A glycine in a target loop offers its bare backbone to the binder, just ahead of a helix that presents a threonine and a methionine. The target is the fumarate reductase flavoprotein subunit from Enterobacterales, and the binder is a 93-residue minibinder. Every structure and outcome here is computed, and none rests on a binding measurement.

Target sequence: MKKNSIKLLACLLLIAGTAVAEDAGQFKAGTYSATGQGIGGDVTVTLDIDDKGVVQKATIDAPNETPEVGGDAAKELAKTMTEKKTINVDGVSGATMTSGAVHEASQAAYAQAKAK

Starting binder: SFEELLERLKKLAEKAKNERLSKEDMKEIIRLTRRMAGESKEFSGDFLTVALEAQKAIDEKDPKEKDKRYEYFKNMTIKLVRYVEKDLEAKNQ

Here is the predicted structure of the unmutated complex.
């Protein structure tokens, strides 16, 4: 109930803060973009990554993919990456070239956060 | 077989690198890619994309837009053949 041990737990909270700092040291929070090649042309993935390496938002710009196949796949992949907070998602069956471009670009964008 | 269909598609893609395909050649690509889509769940939409874009290029009335659609279709066909060939090679390793 009461944290009148707060003075002692302040040391413990500093230990927890140290653990957060260790995770922050592995990733630089920011927005990172990279491009892969789809069946129609460039596919650009943009990732908002926090200092723990968590994907907060993924967006995909695939203007040269056909809307009904590659375009829909890119939208689905961006939604799934954002919902699951990771780039490690399955490709869309039937849209293999667009999915491959997205995975290539996602890996390259994510690696930028780790290069700090 | 899928591989026989791919070889026929590859020959048309190679022809497209050297000269503009005729309407008859483009209709053959449509037939081949629609058939191959039925034989490959993995690439079904990729093949149907080529078939769709070929038909759009055939049907386009504006000569300038027709040329743009043709180039788009041609480049997709060449990329798809190369990608599927590499995929089959990787699976046969």
């Amino acid at each position: 109930m009461k944290k009148n041990s707060i003075k002692l737990l302040a040391c413990l909270l500093l230990i927890a803060g140290t653990a957060v700092a260790e995770d922050a040291g592995q990733f630089k929070a920011g927005t990172y973009s990279a491009t892969g090649q789809g069946i129609g042309g460039d596919v650009t993935v943009t990732l908002d990554i926090d200092d723990k390496g968590v994907v907060q938002k993924a967006t995909i710009d695939a203007p040269n993919e056909t809307p009904e196949v590659g375009g829909d796949a890119a939208k689905e992949l961006a939604k799934t990456m954002t919902e699951k907070k990771t780039i490690n998602v399955d490709g869309v069956s039937g849209a293999t070239m667009t999915s491959g471009a997205v995975h290539e670009a996602s890996q390259a964008a994510y690696a930028q956060a780790k290069a700090k | 077989s899928f591989e026989e269909l791919l070889e026929r598609l590859k020959k048309l893609a190679e022809k497209a690198k050297n000269e503009r395909l005729s309407k008859e050649d483009m209709k053959e690509i449509i037939r081949l890619t629609r058939r191959m889509a039925g034989e490959s769940k993995e690439f079904s939409g990729d093949f149907l994309t080529v078939a769709l874009e070929a038909q759009k290029a055939i049907d386009e009335k504006d000569p300038k837009e027709k040329d743009k659609r043709y180039e788009y279709f041609k480049n997709m066909t060449i990329k798809l053949v190369r990608y599927v060939e590499k995929d089959l090679e990787a699976k046969n390793q």

That glycine, target Gly94, hydrogen bonds with the backbone of binder Lys41, Glu42, Gly45 and Asp46, where a loop runs into helix 3. Binder helix 4 lies across target Asn64, Ile39, Met97 and Thr96. Each step makes one replacement in the template, the best design so far.

## Step 1: Y83E

Binder Tyr83, in helix 4, rests against target Thr96 and Met97. With Y83E, predicted binding gets worse, and the template stands. Glutamate keeps Met97 but loses Thr96, suggesting that a flexible, charged side chain covers this patch less well than a ring.

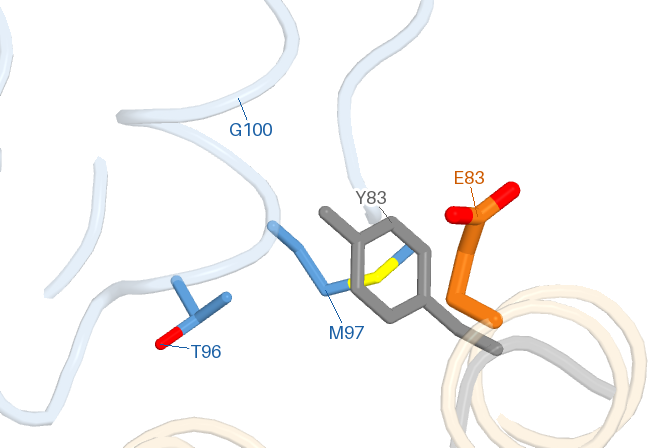
Y83E beside target Thr96 and Met97, with the old side chain gray, the new one orange and target residues blue. These views use one predicted model apiece and draw its polar contacts as dashes; a bond that most other predictions lack is treated as absent in the text.

## Step 2: M76T

Binder Met76, in helix 4, leans on target Ile39. The computed outcome of M76T is essentially no change, so methionine stays. Threonine still reaches Ile39, and binder Glu53 gains a hydrogen bond to target Thr66. A shorter side chain appears sufficient here.

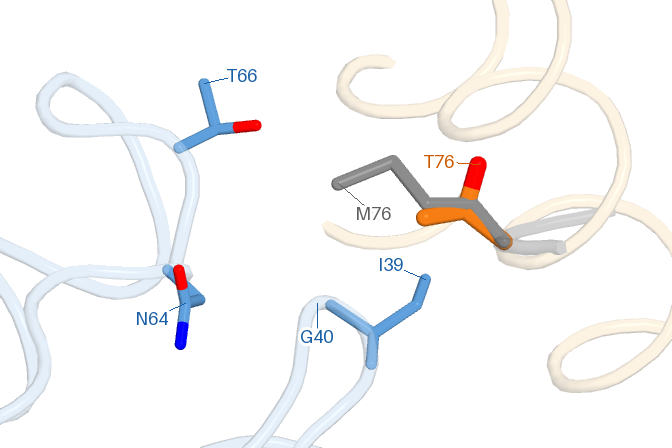
M76T with target Ile39, Gly40, Asn64 and Thr66.

## Step 3: F43I

Binder Phe43, in the loop before helix 3, touches target Thr96. Mutant F43I shows diminished binding in the prediction and is dropped. Isoleucine still meets Thr96 and helix 4 gains some packing, but binder Glu42 and Gly45 lose their backbone bonds to target Gly94, and Glu42 no longer lies against Thr96. Branching close to the backbone may distort the loop.

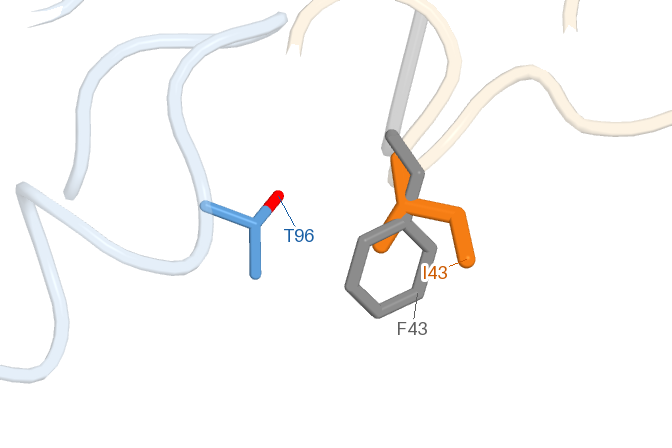
F43I next to target Thr96.

## Step 4: D46R

Binder Asp46, in helix 3, hydrogen bonds to the backbone of target Gly94 and Thr96 and nestles against Ala95 and Met97. D46R greatly weakens predicted binding and is discarded. The variant cannot be placed reliably on the target. Aspartate probably caps the start of the target helix, where exposed backbone NH groups would suit a long cation poorly.

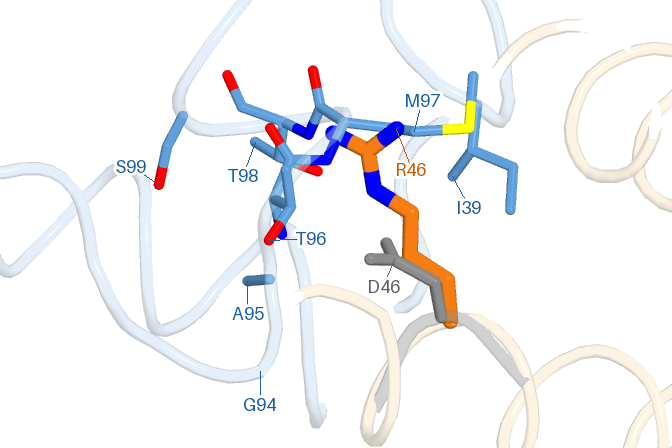
D46R laid onto the earlier design's pose, with target Ile39 and Gly94 through Ser99.

## Step 5: M76H

Histidine replaces binder Met76, the neighbor of target Ile39. When it comes to M76H, modelled binding gets much worse, and methionine remains. No dependable arrangement of the complex emerges, so contacts cannot explain the loss. Since threonine is tolerated, the rigid, polar ring may simply fit badly.

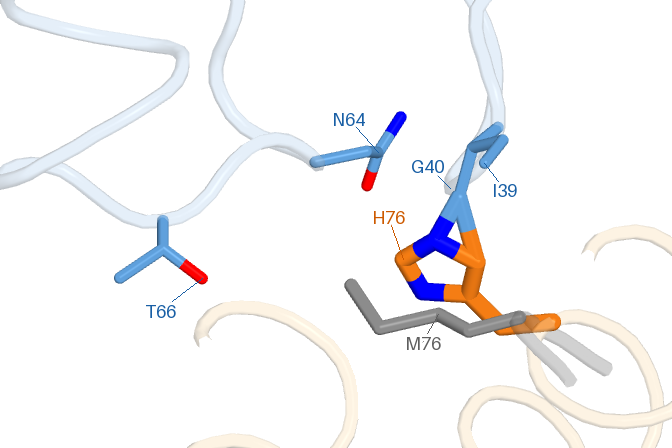
M76H among target Ile39, Gly40, Asn64 and Thr66.

## Step 6: D46Q

Glutamine takes the place of binder Asp46, which holds the target backbone at Gly94 and Thr96. The predicted outcome is a loss in engagement, so aspartate stays. The binding geometry is again uncertain. Like arginine, glutamine is longer and lacks the negative charge, and either difference could matter.

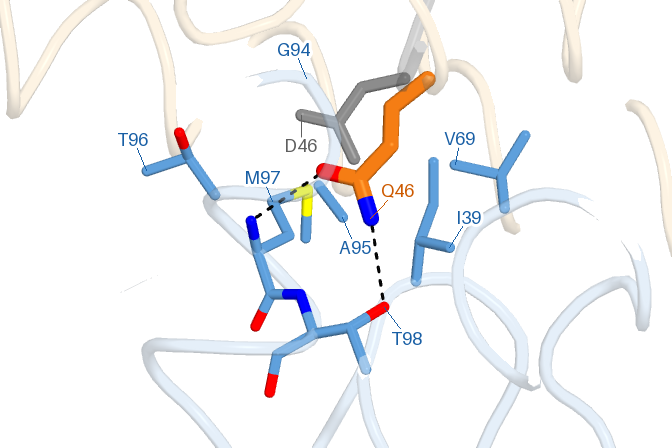
D46Q with target Ile39, Val69 and Gly94 through Thr98.

## Step 7: K79M

Binder Lys79, in helix 4, lies along target Ile39. For mutant K79M, computed binding is diminished, and the template keeps lysine. Methionine contacts target Met97 instead, while binder Met76 picks up target Gly40. The departure from Ile39 may cost more than this new packing returns.

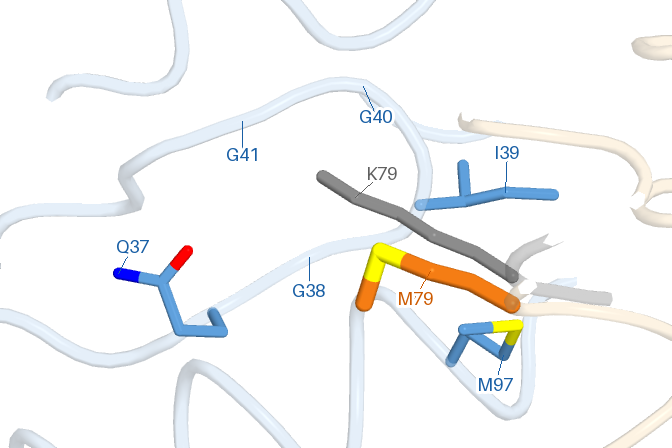
K79M near target Gly38, Ile39, Gly40 and Met97.

## Step 8: G45M

Binder Gly45, in helix 3, shares a backbone hydrogen bond with target Gly94. G45M leaves predicted binding about as it is and is not carried forward. The bond survives, methionine touches target Val69, Gly94 and Ala95, and binder Glu53 bonds to target Thr66. There seems to be room for a side chain, though the added contacts bring no evident benefit.

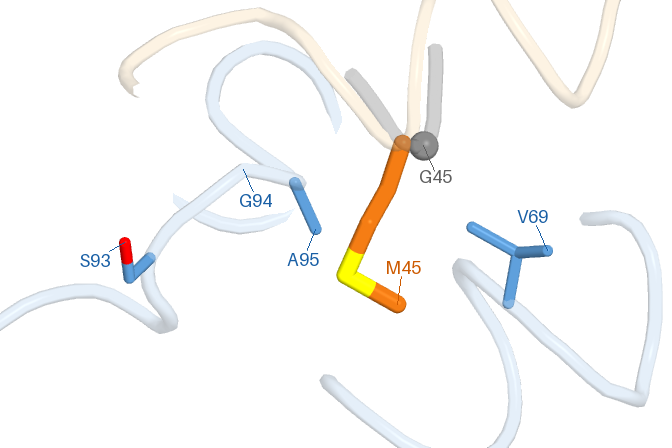
G45M with target Val69, Ser93, Gly94 and Ala95.

## Step 9: L52I

Binder Leu52, in helix 3, only grazes target Glu68. With L52I, predicted binding gets better, and this variant becomes the template. Isoleucine has no consistent target contact of its own, but binder Thr49 now meets target Ile39, binder Glu53 bonds to target Thr66, and binder Met76 reaches target Gly40. The benefit may be indirect, through a small change in how the helices sit.

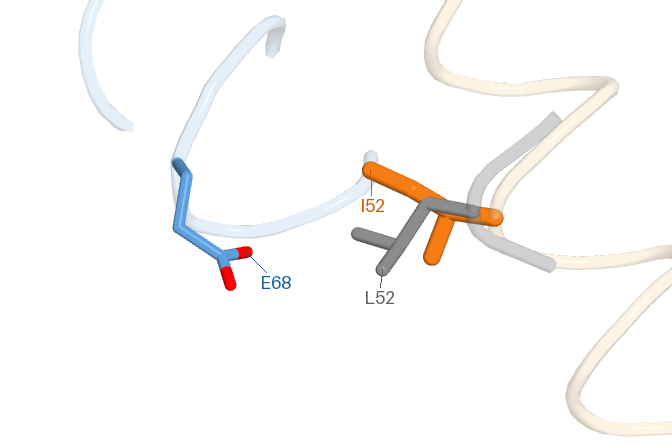
L52I beside target Glu68.

## Step 10: S40D

Binder Ser40, in the loop, makes no lasting contact with the target. The modelled outcome of S40D is no real change, and serine stays. Aspartate is likewise unengaged, which probably explains the tolerance, although binder Tyr83 loses touch with target Thr96.

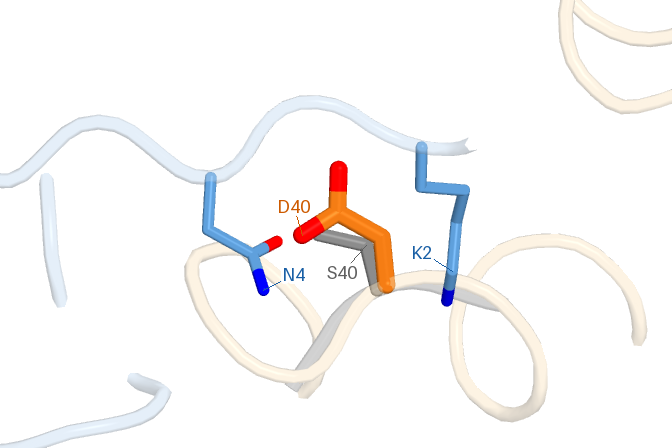
S40D with target Lys2 and Asn4.

## Step 11: Y83F

This replacement removes the hydroxyl from binder Tyr83, which covers target Thr96 and Met97. In mutant Y83F, predicted binding is preserved, and the template is unchanged. Phenylalanine keeps both contacts, and binder Ile52 meets target Glu68. The hydroxyl therefore looks dispensable.

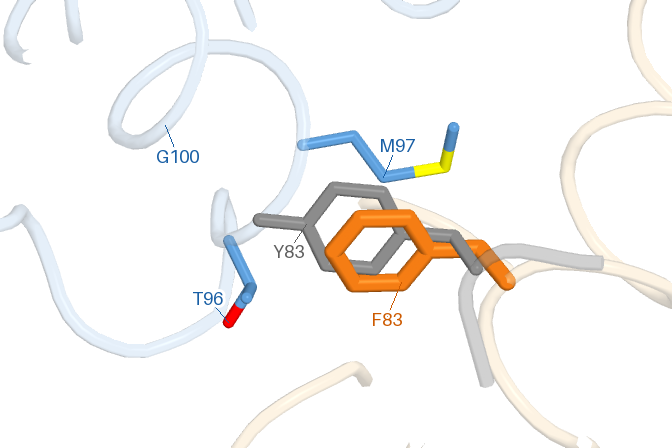
Y83F beside target Thr96, Met97 and Gly100.

## Step 12: Y83N

A small amide replaces the ring of binder Tyr83 over target Thr96 and Met97. Y83N weakens computed binding and is set aside. Asparagine, like glutamate, retains only Met97. Taken together, the replacements here suggest that the broad aromatic surface is what counts.

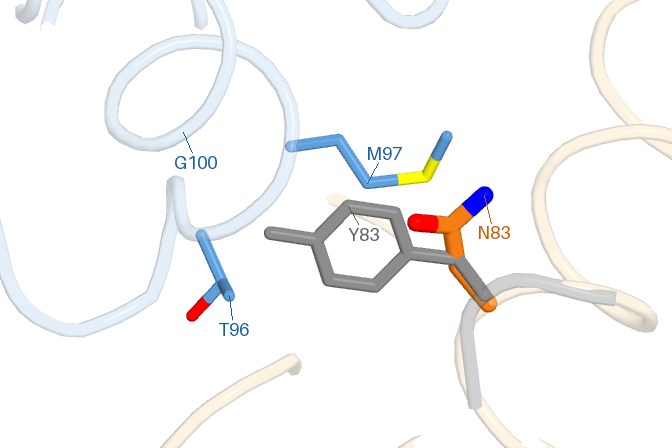
Y83N with target Thr96, Met97 and Gly100.

## Step 13: T49S

Binder Thr49, in helix 3, sits against target Ile39 in the template. When it comes to T49S, predicted binding gets much better, and serine joins Ile52 in the new template. Serine only brushes target Thr66 and Val69, and binder Met76 loses target Gly40, so the contacts do not explain the gain. Removing a methyl group may relieve crowding.

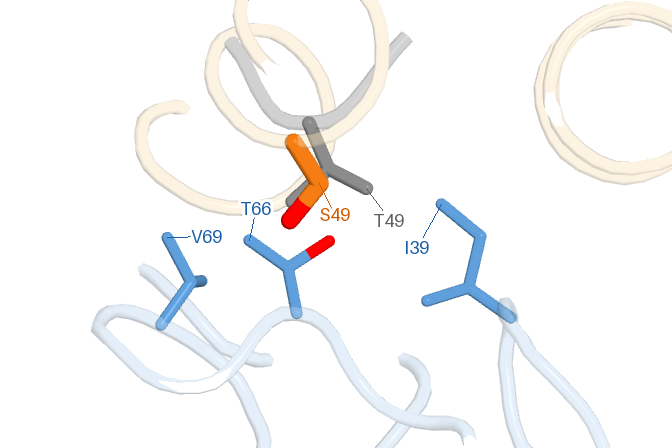
T49S among target Ile39, Thr66 and Val69.

## Step 14: E53Q

Binder Glu53, in helix 3, hydrogen bonds to target Thr66. The computed outcome of E53Q is a loss, and glutamate stays. Glutamine hardly reaches Thr66, and binder Ile52 loses its packing there, although binder Ser49 gains a hydrogen bond to that threonine. A carboxylate is plausibly the better acceptor for its hydroxyl.

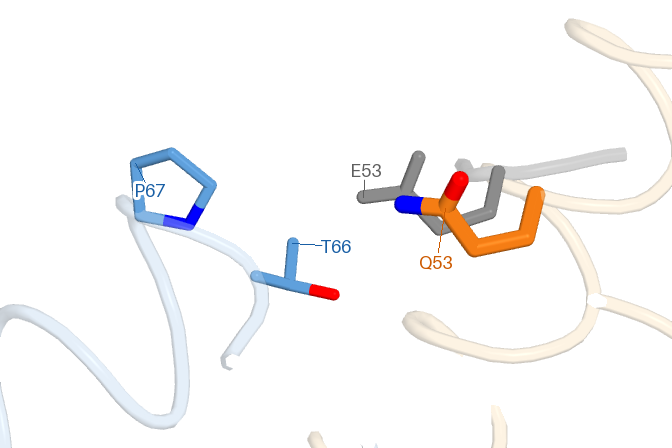
E53Q beside target Thr66 and Pro67.

## Step 15: Y72K

Binder Tyr72, in helix 4, rests on target Gly40 and hydrogen bonds to the backbone of target Asn64. Mutant Y72K has enhanced predicted binding and becomes the template. Lysine keeps the bond and also lies against Asn64. Binder Met76 regains Gly40, while binder Lys79 contacts target Ile39 and bonds to the backbone of target Gly38. The slimmer, flexible side chain may let helix 4 settle closer.

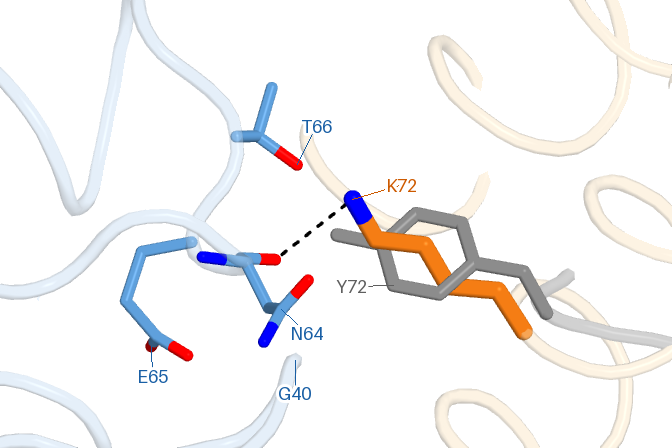
Y72K with target Gly40, Asn64, Glu65 and Thr66.

## Step 16: S49E

Binder Ser49 has only glancing contact with target Thr66 and Val69. S49E weakens modelled binding, so serine remains. Glutamate presses on both residues and hydrogen bonds to Thr66 and to the backbone of target Thr66 and Gly70, but it also approaches target Glu65. Charge repulsion and added bulk probably outweigh the new bonds.

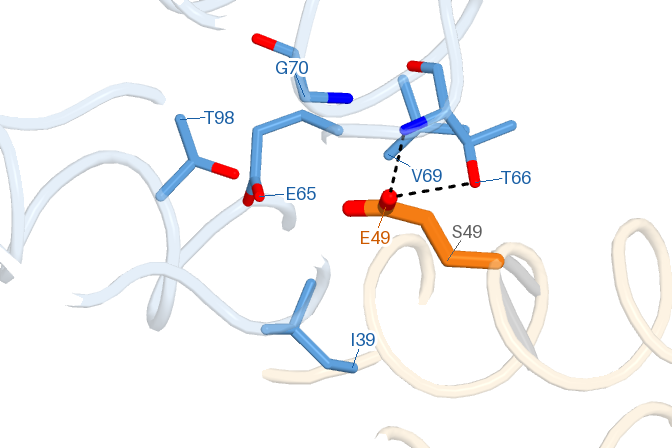
S49E among target Glu65, Thr66, Val69 and Gly70.

## Step 17: L80V

Binder Leu80, in helix 4, bridges target Ile39 and Met97. With L80V, predicted binding stays about where it is, and the template keeps leucine. Valine reaches both partners, so this hydrophobic patch seems to accept either size.

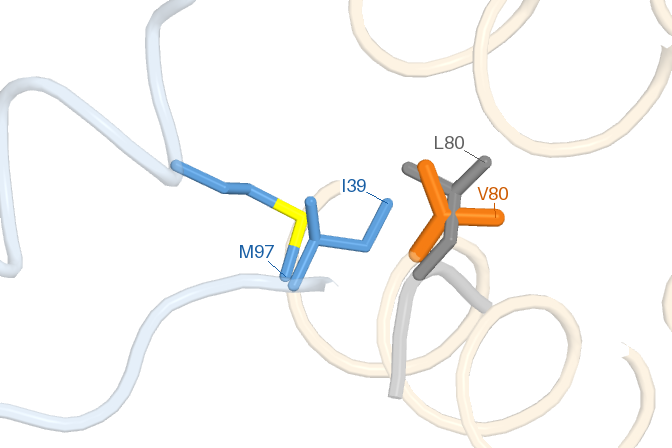
L80V with target Ile39 and Met97.

## Step 18: E42K

Binder Glu42, in the loop, touches target Thr96 and hydrogen bonds to it through its own backbone. The expected outcome of E42K for engagement is no appreciable change, and glutamate stays. Lysine makes the same contacts, which apparently do not depend on charge.

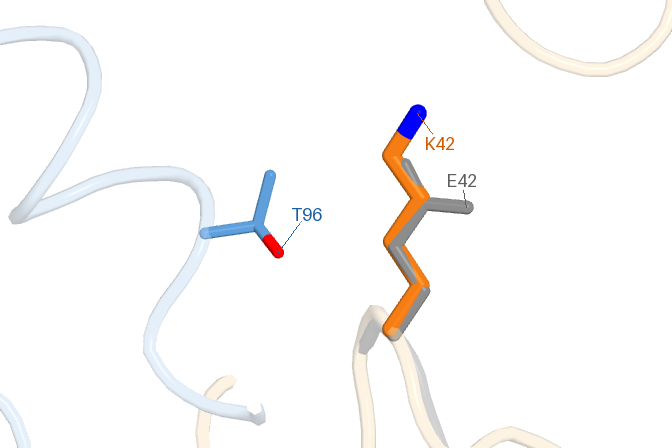
E42K next to target Thr96.

## Step 19: S49V

Valine replaces binder Ser49, which skims target Thr66 and Val69. In mutant S49V, predicted binding is sharply diminished, and the template stands. Valine packs against both, but binder Ile52 loses target Thr66 and binder Leu80 loses target Ile39. Valine is branched like the original threonine, which supports the idea that bulk here wedges the surfaces apart.

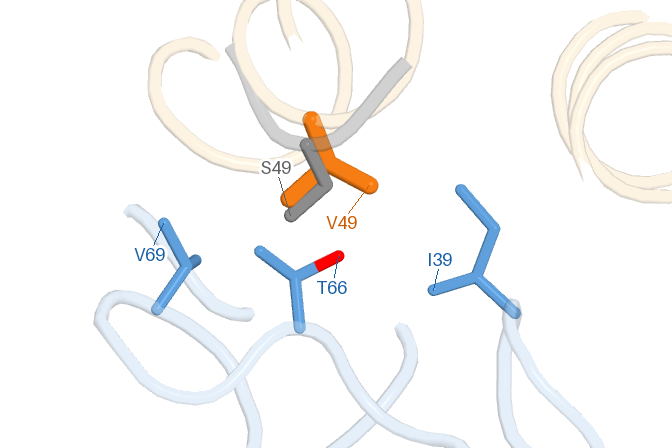
S49V among target Ile39, Thr66 and Val69.

## The resulting design

The best design is L52I/T49S/Y72K. It is predicted to bind far better than the start, and its interface is modelled with confidence.

Final binder: SFEELLERLKKLAEKAKNERLSKEDMKEIIRLTRRMAGESKEFSGDFLSVAIEAQKAIDEKDPKEKDKRYEKFKNMTIKLVRYVEKDLEAKNQ

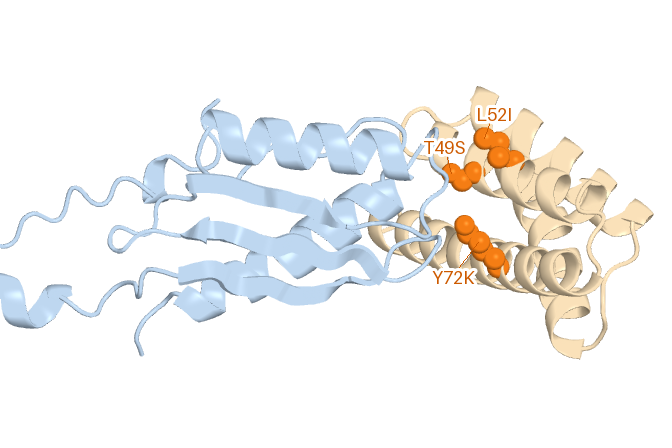
The whole final complex, with the target pale blue, the binder pale orange and side chains that differ from the start as orange spheres.

## What this target wants

The predictions favor a binder anchored on the backbone of target Gly94 through Met97. Binder Asp46 is central, and neither arginine nor glutamine substitutes for it. Binder Phe43 is preferred to isoleucine beside target Thr96, while positions 42 and 45 bond through their backbones and tolerate the side chains tried.

Facing target Thr66 and Val69, the predictions favor a small serine at binder position 49, with isoleucine at 52 and a carboxylate at 53. Branched or acidic side chains at 49 are best avoided, even when they add contacts.

Along binder helix 4, the favored residues are lysines at 72 and 79 for the backbone of target Asn64 and Gly38, methionine or threonine at 76 against target Ile39, an aliphatic side chain at 80, and an aromatic ring at 83 over target Thr96 and Met97. Histidine at 76, methionine at 79 and smaller polar side chains at 83 all cost predicted binding.